Target, a secreted protein or lipoprotein from Amycolatopsis (possibly a single domain): MTHHSTRFALAALATATGLGLSVSACSTHDSAAPTSSTPAPPPDPGTTTASPSDIAKQKATAAYLDMWEDVANVATTSDWQSPRLADHATGDALSVLSRQMYADHYNGLITKGKPVNTPVVQSVDSQDAPKTVMIRDCSDASNWLKYRADNGQLVDNESGGKHLITAEVKLAVDGAWRVTRFAIEGIGSC

Starting binder, a nanobody: QVQLVESGGGLVQAGGSLRLSCAASGSLSNIGFVGWYRQAPGKQRELVAAIFKSGKTPYADSVKGRFTISRDNAKNTVYLQMNSLKPGDTAVYYCNLLGGPNNYILDYWGQGTQVTVSS

The two are predicted to dock like this:
């Protein structure tokens, strides 16, 4: 007896089939939002039940944002061994985050603040069984700055700015969404 | 954007030397980390040598005393001098730069250069 991953899938199967109240909704495609004699409006995808694609977009976006929150938190001490770096990142993404923390640690640097992220989903690999979501984000790092750990001196001379980030977020075998890779463009790229 | 081009690989007999170069298309002034990695067939990519912004230059135990990393900022180039080469040093060698303005990680990799050490 599992704790509900199964019920999640079953609910999506049983009710979200666009059948709505059902059999007449099928023939209608005229599946009505109303329960009365109103003429059928065009259907709103996912208004009654979030589609698999909509769920994937939401979870992938949350994992993407949570990754940057994890990074911001770990960067306050540059603890490159923190297991929190892997909470929402894996693959190439985890590799570069870990190497950044390692470099900052050995350079005697910490980072304070956090970025302001405004991610937008670019694509989903499948409507029925999504496993990959691509995200585009104009990230503002203006107040996310590096300091010397030993004396608190600001060492980041170049003003923060806006950077375009593209990211790949994938559903892992354990059911979690994690960022697998990302690329950051230079200041002013957005 | 920084582009990296490795060169200097090739075939060499055990005991020989090679000097790898990693030429960058942009300035190295904001690089927090420059590293040489290698990957032998069927193995994970491993760090061989690095230069940190702090000046520290760690080496993998397997290459200590034989390999030397250095950089020439005027030429935007990083070098790996490899002496006393062994067959176990056979791999594709990659240059990696981490850095960029402020807090964003700009992670640059070269295409790699093959080093083959014959016995």
């Amino acid at each position: 007896m599992t704790h509900h991953s199964t019920r999640f899938a079953l609910a999506a199967l049983a009710t979200a089939t666009g059948l709505g109240l059902s059999v007449s909704a099928c023939s209608t495609h005229d599946s009505a939002a109303p329960t009365s004699s109103t003429p059928a409006p065009p259907p709103d995808p996912g208004t009654t039940t979030a589609s698999p694609s909509d769920i994937a977009k939401q979870k992938a976006t949350a994992a993407y944002l949570d990754m940057w929150e994890d990074v911001a938190n770990v960067a306050t001490t540059s603890d490159w061994q923190s297991p929190r770096l892997a909470d929402h990142a894996t693959g190439d993404a985890l590799s570069v985050l870990s190497r950044q923390m390692y470099a900052d640690h050995y350079n005697g640097l910490i980072t304070k603040g956090k970025p302001v992220n405004t991610p937008v989903v670019q694509s989903v690999d499948s409507q029925d069984a999504p496993k990959t979501v691509m995200i585009r984000d104009c990230s503002d790092a203006s107040n996310w700055l590096k300091y010397r750990a030993d004396n608190g001196q600001l060492v980041d001379n170049e003003s923060g700015g806006k950077h375009l980030i593209t990211a790949e977020v994938k559903l892992a075998v354990d059911g979690a969404w994690r960022v697998t890779r990302f690329a950051i463009e230079g200041i002013g790229s957005c | 954007q920084v582009q990296l081009v490795e060169s200097g690989g090739g075939l060499v007999q055990a005991g020989g030397s090679l000097r790898l170069s990693c030429a960058a298309s942009g300035s190295l002034s904001n690089i927090g980390f420059v590293g040489w990695y290698r990957q032998a067939p069927g193995k994970q990519r491993e760090l061989v040598a690095a230069i940190f912004k702090s000046g520290k230059t760690p080496y993998a135990d397997s290459v200590k005393g034989r390999f030397t990393i250095s950089r020439d900022n005027a030429k935007n180039t990083v070098y790996l001098q490899m002496n006393s080469l062994k067959p176990g040093d056979t791999a594709v060698y990659y240059c990696n730069l981490l850095g960029g303005p402020n807090n964003y990680i700009l992670d640059y990799w070269g295409q790699g250069t093959q080093v083959t050490v014959s016995s």

The target site combines a helical face, from Val96 to Asn107, with strand and loop residues including Trp144, Lys146, His163 and Ile184. Both chains are numbered sequentially, without antibody conventions, and all mutations are in the binder. Every structure and binding effect here comes from computation, not measurement. The starting nanobody cannot be placed reliably on the target.

## Design 1

The mutations p.Asn96Trp + p.Asn103Gln enlarge CDR3 residues that have no assignable contacts. If they are introduced, the predicted verdict for binding is impairment. The complex stays undefined, offering no structural explanation, and the starting sequence is kept.

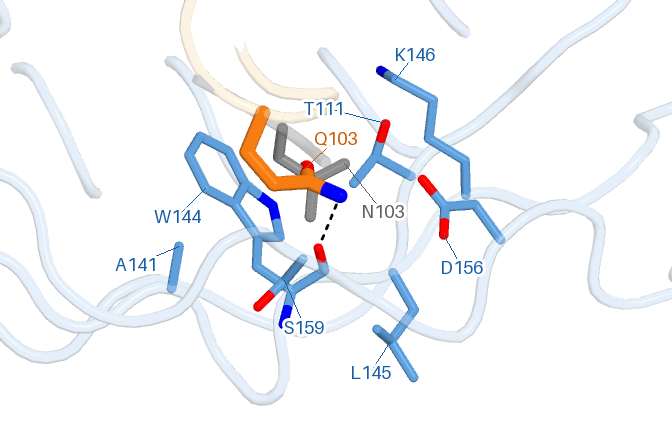
Binder p.Asn103Gln near target Trp144 and Lys146, with the old side chain gray, the new one orange and target residues blue. Dashes in these pictures mark polar contacts in a single prediction; the text goes by what most predictions agree on, which may be fewer bonds.

## Design 2

What is modeled here is p.Ser54Asn + p.Asn102Gly, in CDR2 and CDR3, again with no known prior contacts. It appears to enhance binding and becomes the best design so far.

A defined complex emerges. Binder Asn54 hydrogen-bonds to the target's Tyr106 backbone and, through its own backbone, to target Asn107. Binder Gly102 grazes target Lys146, Asp156, Glu158 and Gly160. The amide may anchor CDR2 while glycine lets CDR3 settle, but their contributions are not separated.

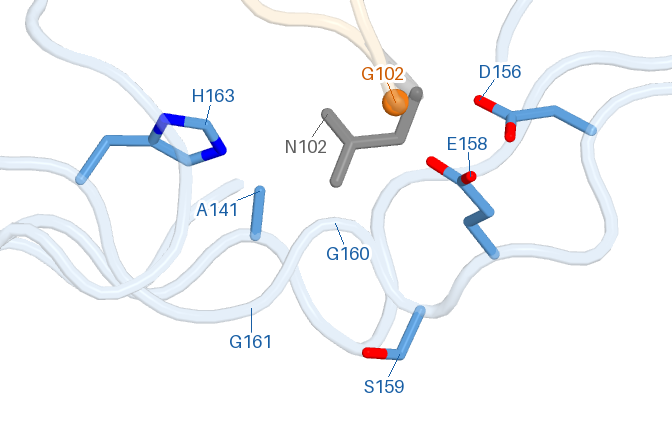
Binder p.Asn102Gly near target Asp156, Glu158 and Gly160.

## Design 3

The variant p.Asn103Phe + p.Asp107Phe alters CDR3. Binder Asn103 lies against target Thr111, Trp144, Leu145 and Lys146, hydrogen-bonding to the Trp144 backbone; binder Asp107 meets target Val96 and forms a salt bridge with Arg99. The computed verdict is strongly detrimental.

No reliable placement remains. Phenylalanine can supply neither polar interaction, and its ring may crowd position 103.

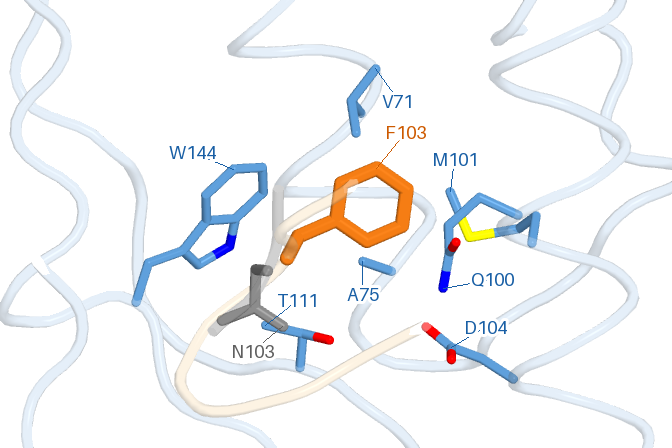
Binder p.Asn103Phe near target Gln100, Thr111 and Trp144.

## Design 4

In p.Phe33Ala + p.Ile105Trp, the outgoing Phe33 (CDR1) brushes target Ala103, and Ile105 (CDR3) rests against target Val96, Leu97 and Gln100. With these mutations, binding is expected to suffer.

The binding mode becomes uncertain. Tryptophan may be too large beside the helix, or removing the ring may unsettle CDR1.

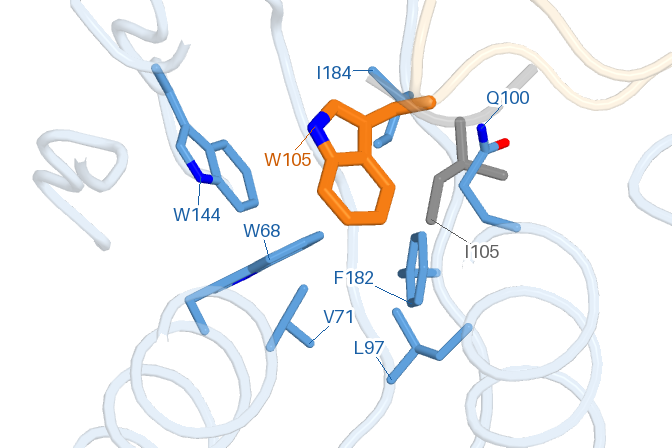
Binder p.Ile105Trp near target Leu97, Gln100 and Phe182.

## Design 5

The pair p.Asn96Tyr + p.Asp107Pro replaces CDR3 residues facing target Arg99: Asn96 contacts it lightly, while Asp107 makes the salt bridge and meets target Val96. As modeled, it appears to impair binding severely.

The complex is no longer well defined. Proline removes the negative charge and constrains the backbone. As in design 3, losing the salt bridge is a plausible but unisolated cause.

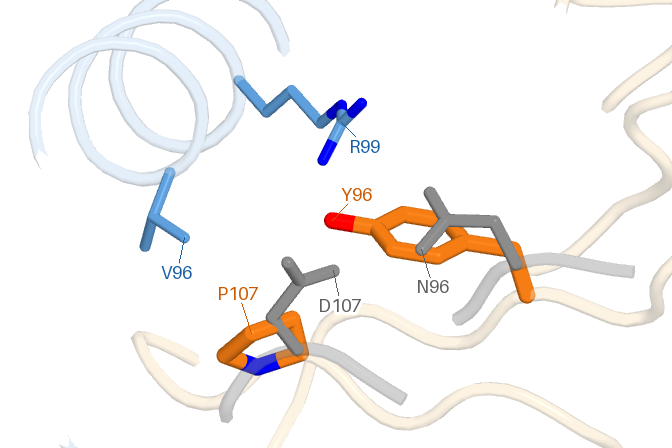
Binder p.Asn96Tyr + p.Asp107Pro near target Val96 and Arg99.

## Design 6

In p.Lys53Ser + p.Asn103Gly, the outgoing Lys53 (CDR2) bonds to target Asn107 through its backbone, and Asn103 (CDR3) lies along target Thr111 and Trp144 to Lys146. The predicted verdict is strongly beneficial, making this the best design so far.

Binder Ser53 keeps the backbone bond and adds a side-chain hydrogen bond to target Asn107. Binder Gly103 bonds backbone to backbone with target Trp144. Glycine probably permits a close approach, consistent with the setbacks involving glutamine and phenylalanine here, though serine may share the credit.

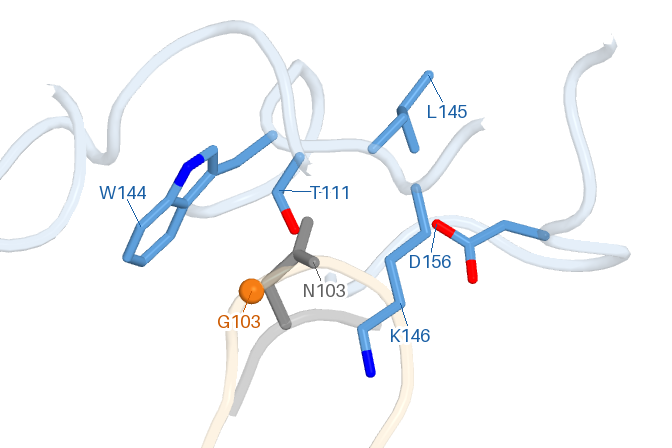
Binder p.Asn103Gly near target Trp144, Leu145 and Lys146.

## Design 7

The mutations p.Pro58Gln + p.Asn96Gly affect light contacts, from CDR2 to target Tyr106 and from CDR3 to target Arg99, respectively. If they are introduced, the predicted verdict is severe impairment.

The nanobody cannot be positioned with confidence. Such marginal contacts do not explain so large an effect; Asn96 may help support the shape of CDR3.

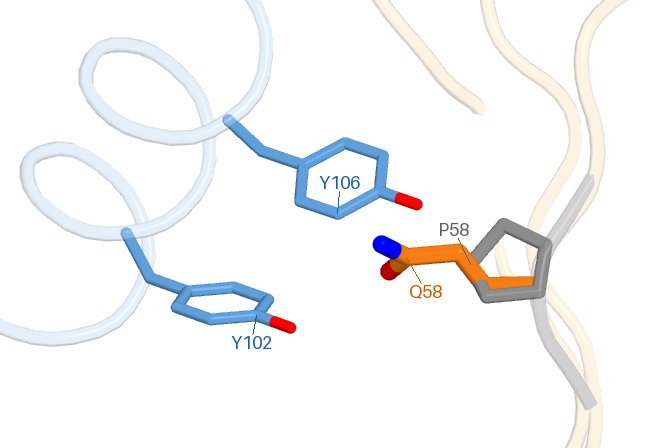
Binder p.Pro58Gln, laid onto the earlier design's pose, near target Tyr102 and Tyr106.

## Design 8

The next pair is p.Phe52Ile + p.Tyr104Ile. Binder Phe52 (CDR2) lies against target Tyr102, Ala103, Tyr106 and Asn107. Binder Tyr104 (CDR3) hydrogen-bonds to target Ser139 and Ala141 and also contacts His163 and Ile184. In the model, binding appears to weaken.

Binder Ile52 loses target Ala103, and Ile104 retains only target Ala141 and His163, without hydrogen bonds. Reduced coverage at either position could be responsible.

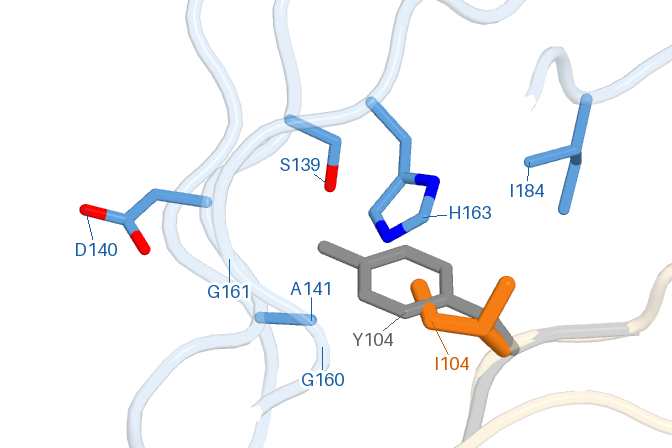
Binder p.Tyr104Ile near target Ser139, Ala141 and His163.

## Design 9

In p.Asn54Met + p.Gly100Trp, the outgoing Asn54 (CDR2) hydrogen-bonds to target Tyr106 and Asn107, and Gly100 (CDR3) skims target Lys146. The computed verdict is detrimental.

Binder Met54 keeps the backbone bond to target Asn107 but loses the bond to Tyr106. Binder Trp100 meets target Leu109 and Lys146 and bonds to Asp156, yet the nanobody shifts and its Leu98 leaves target Gln100. The added contacts apparently fail to offset these losses.

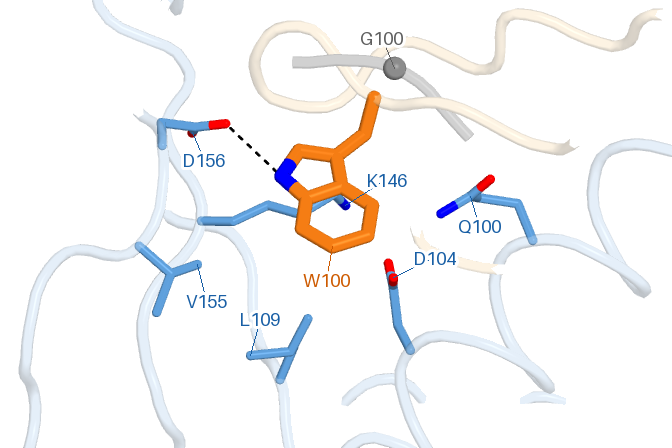
Binder p.Gly100Trp near target Leu109, Lys146 and Asp156.

## Design 10

The pair p.Phe33Met + p.Tyr104Pro alters a faint CDR1 contact with target Ala103 and the CDR3 contacts with target Ser139, Ala141, His163 and Ile184. If it is introduced, binding is expected to deteriorate sharply.

Binder Met33 still brushes target Ala103, but Pro104 reaches only target His163, and the nanobody moves. Proline likely leaves the tyrosine's space unfilled and may distort the loop.

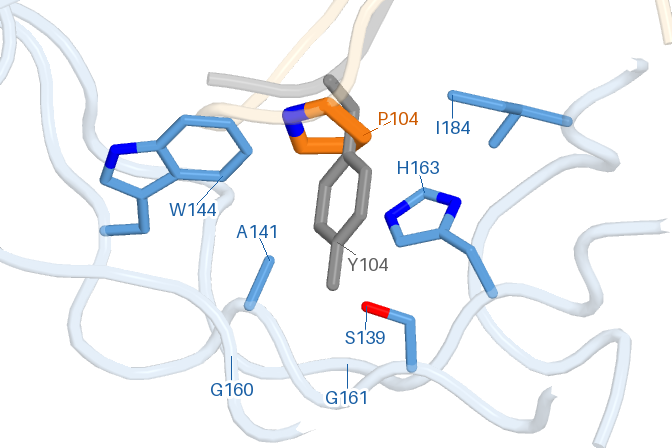
Binder p.Tyr104Pro near target Ala141, His163 and Ile184.

## Design 11

Modeled here is p.Gly32Ile + p.Pro58Asn. Binder Gly32 (CDR1) makes a backbone hydrogen bond to target Asn107, and Pro58 (CDR2) grazes target Tyr106. The pair appears to enhance binding and becomes the best design so far.

Binder Ile32 keeps that bond and covers target Ala103, while Asn58 hydrogen-bonds to target Tyr102. Binder Phe33 settles against target Tyr102 and Ala103, and Leu106 reaches target Gly186, although Leu98 leaves target Gln100. A closer fit to the helix probably accounts for the gain.

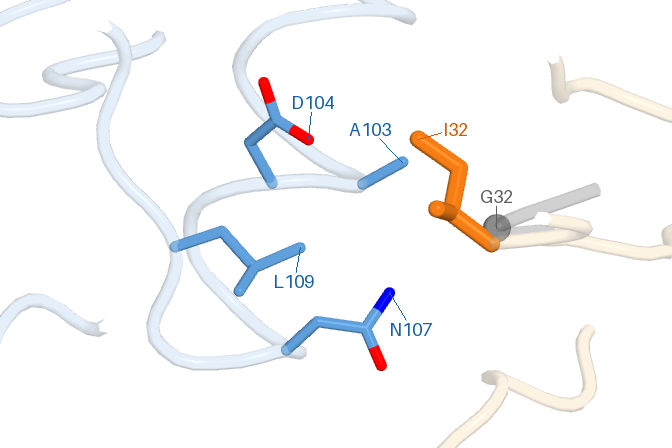
Binder p.Gly32Ile near target Ala103 and Asn107.

## Design 12

In p.Ser53Tyr + p.Tyr104Asp, the outgoing Ser53 (CDR2) bonds to target Asn107 through backbone and side chain. Binder Tyr104 (CDR3) now sits among target residues including Trp68, Trp144, His163, Ile165 and Ile184, hydrogen-bonding to Asn117 and Ser139. The predicted verdict is detrimental.

Binder Tyr53 retains only the backbone bond. Binder Asp104 contacts only target His163, hydrogen-bonding to it; the nanobody shifts and its Asn96 loses a bond to target Arg99. A short, charged side chain seems poorly suited to this largely hydrophobic pocket.

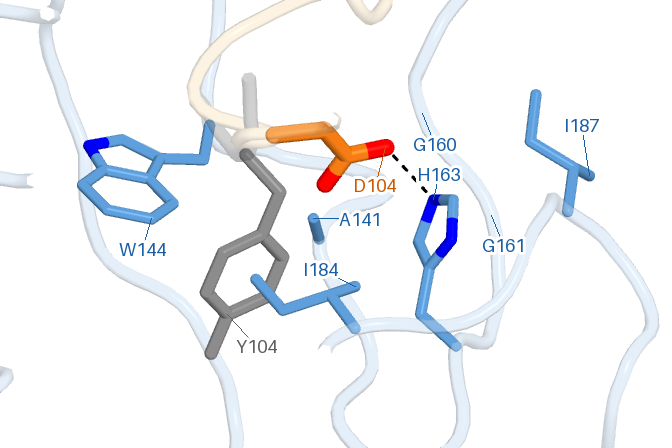
Binder p.Tyr104Asp near target Trp144, His163 and Ile184.

## Design 13

The mutations p.Pro101Ile + p.Ile105Val lie in CDR3, where Pro101 contacts target Glu158 and Ile187, and Ile105 contacts target Gln100 and Lys146. If they are introduced, the predicted verdict is improvement, and they are carried forward.

The nanobody repositions, with Ile101 against target Gly160 and His163 and Val105 against target Val96 and Gln100. Binder Asn58 gains target Tyr106 and Asp107 gains target Val96, while Leu106 leaves target Gly186. Releasing the proline and trimming position 105 may let the loop seat better.

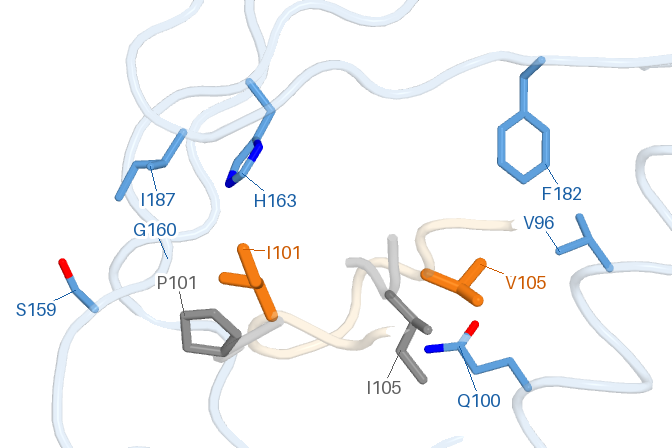
Binder p.Pro101Ile + p.Ile105Val near target Val96, Gln100, Gly160 and His163.

## Design 14

The pair p.Tyr104Ile + p.Leu106Tyr replaces the CDR3 tyrosine in the pocket around target Trp144 and a nearby leucine touching target Ile184. As modeled, it appears to strengthen binding and becomes the best design so far.

After another shift, binder Ile104 contacts target Ala141, Trp144, His163 and Ile184. Binder Tyr106 hydrogen-bonds to target His163 and covers Ile184 and Gly186. Binder Val105 gains target Phe182, while Ile101 leaves target His163. Ile104 also appeared in the less favorable design 8, so the new tyrosine may compensate here, or Phe52 may have been the costly loss there.

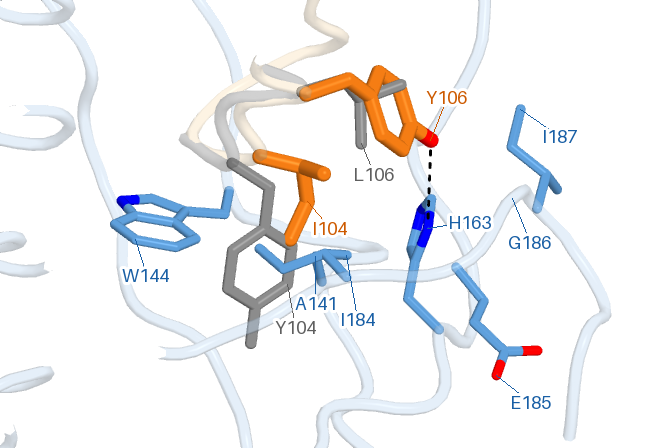
Binder p.Tyr104Ile + p.Leu106Tyr near target Trp144, His163, Ile184 and Gly186.

## Design 15

In p.Ile32Leu + p.Phe52Asn, the outgoing Ile32 (CDR1) covers target Ala103 and bonds to Asn107, while Phe52 (CDR2) lies against target Tyr102, Ala103 and Tyr106. The computed verdict is detrimental.

Binder Leu32 keeps only the backbone bond. Binder Asn52 hydrogen-bonds to target Ala103 and Asn107, but the nanobody shifts, and its Leu47, Asn58 and Tyr106 leave target Tyr102, Tyr106 and Ile184, respectively. Polar bonds seem a poor substitute for hydrophobic coverage here.

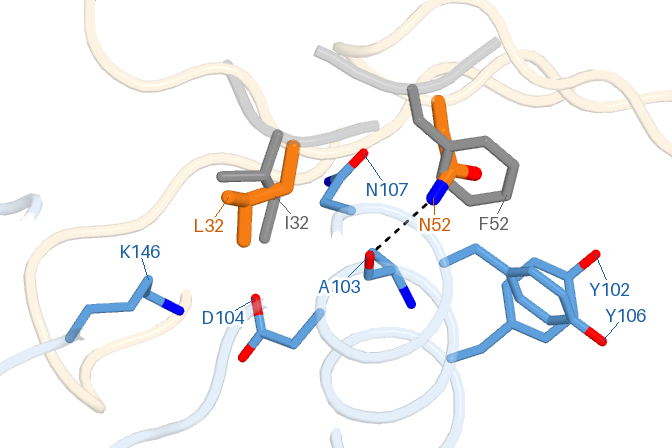
Binder p.Ile32Leu + p.Phe52Asn near target Tyr102, Ala103, Tyr106 and Asn107.

## Resulting design and target preferences

Design 14 is best overall, accumulating the mutations of designs 2, 6, 11, 13 and 14. It has a confidently modeled interface and is predicted to bind far better than the start.

Final sequence: QVQLVESGGGLVQAGGSLRLSCAASGSLSNIIFVGWYRQAPGKQRELVAAIFSNGKTNYADSVKGRFTISRDNAKNTVYLQMNSLKPGDTAVYYCNLLGGIGGIVYDYWGQGTQVTVSS

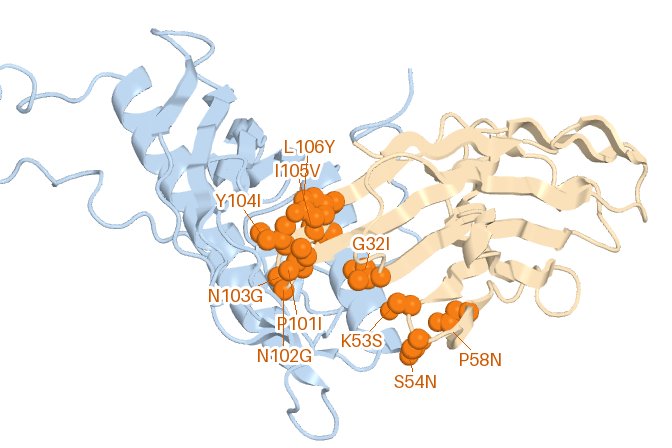
The final complex, with the target pale blue, the binder pale orange and side chains that differ from the start as orange spheres.

On the target's helical face, the predictions favor hydrophobic cover from binder Ile32, Phe33 and Phe52 around target Tyr102 and Ala103. Small polar residues, binder Ser53, Asn54 and Asn58, supply hydrogen bonds to target Asn107, Tyr106 and Tyr102. Target Arg99 is met by binder Asp107 and Asn96, supported by Leu98 and framework Tyr37 and Trp109.

In CDR3, they favor glycines at 102 and 103 for backbone bonds to target Lys146, Asp156, Gln100 and Trp144. Aliphatic residues follow the surrounding surface: Ile101 at target Gly160 and Ile187, Ile104 in the Trp144 pocket, and Val105 at target Val96 and Phe182. Binder Tyr106 accompanies them, bonding to target His163.

The predictions disfavor bulk at binder positions 53, 100, 103 and 105, proline or aspartate at 104, and replacing Phe33, Phe52, Asn96 or Asp107. Because mutations were made in pairs, each single-position preference remains an inference.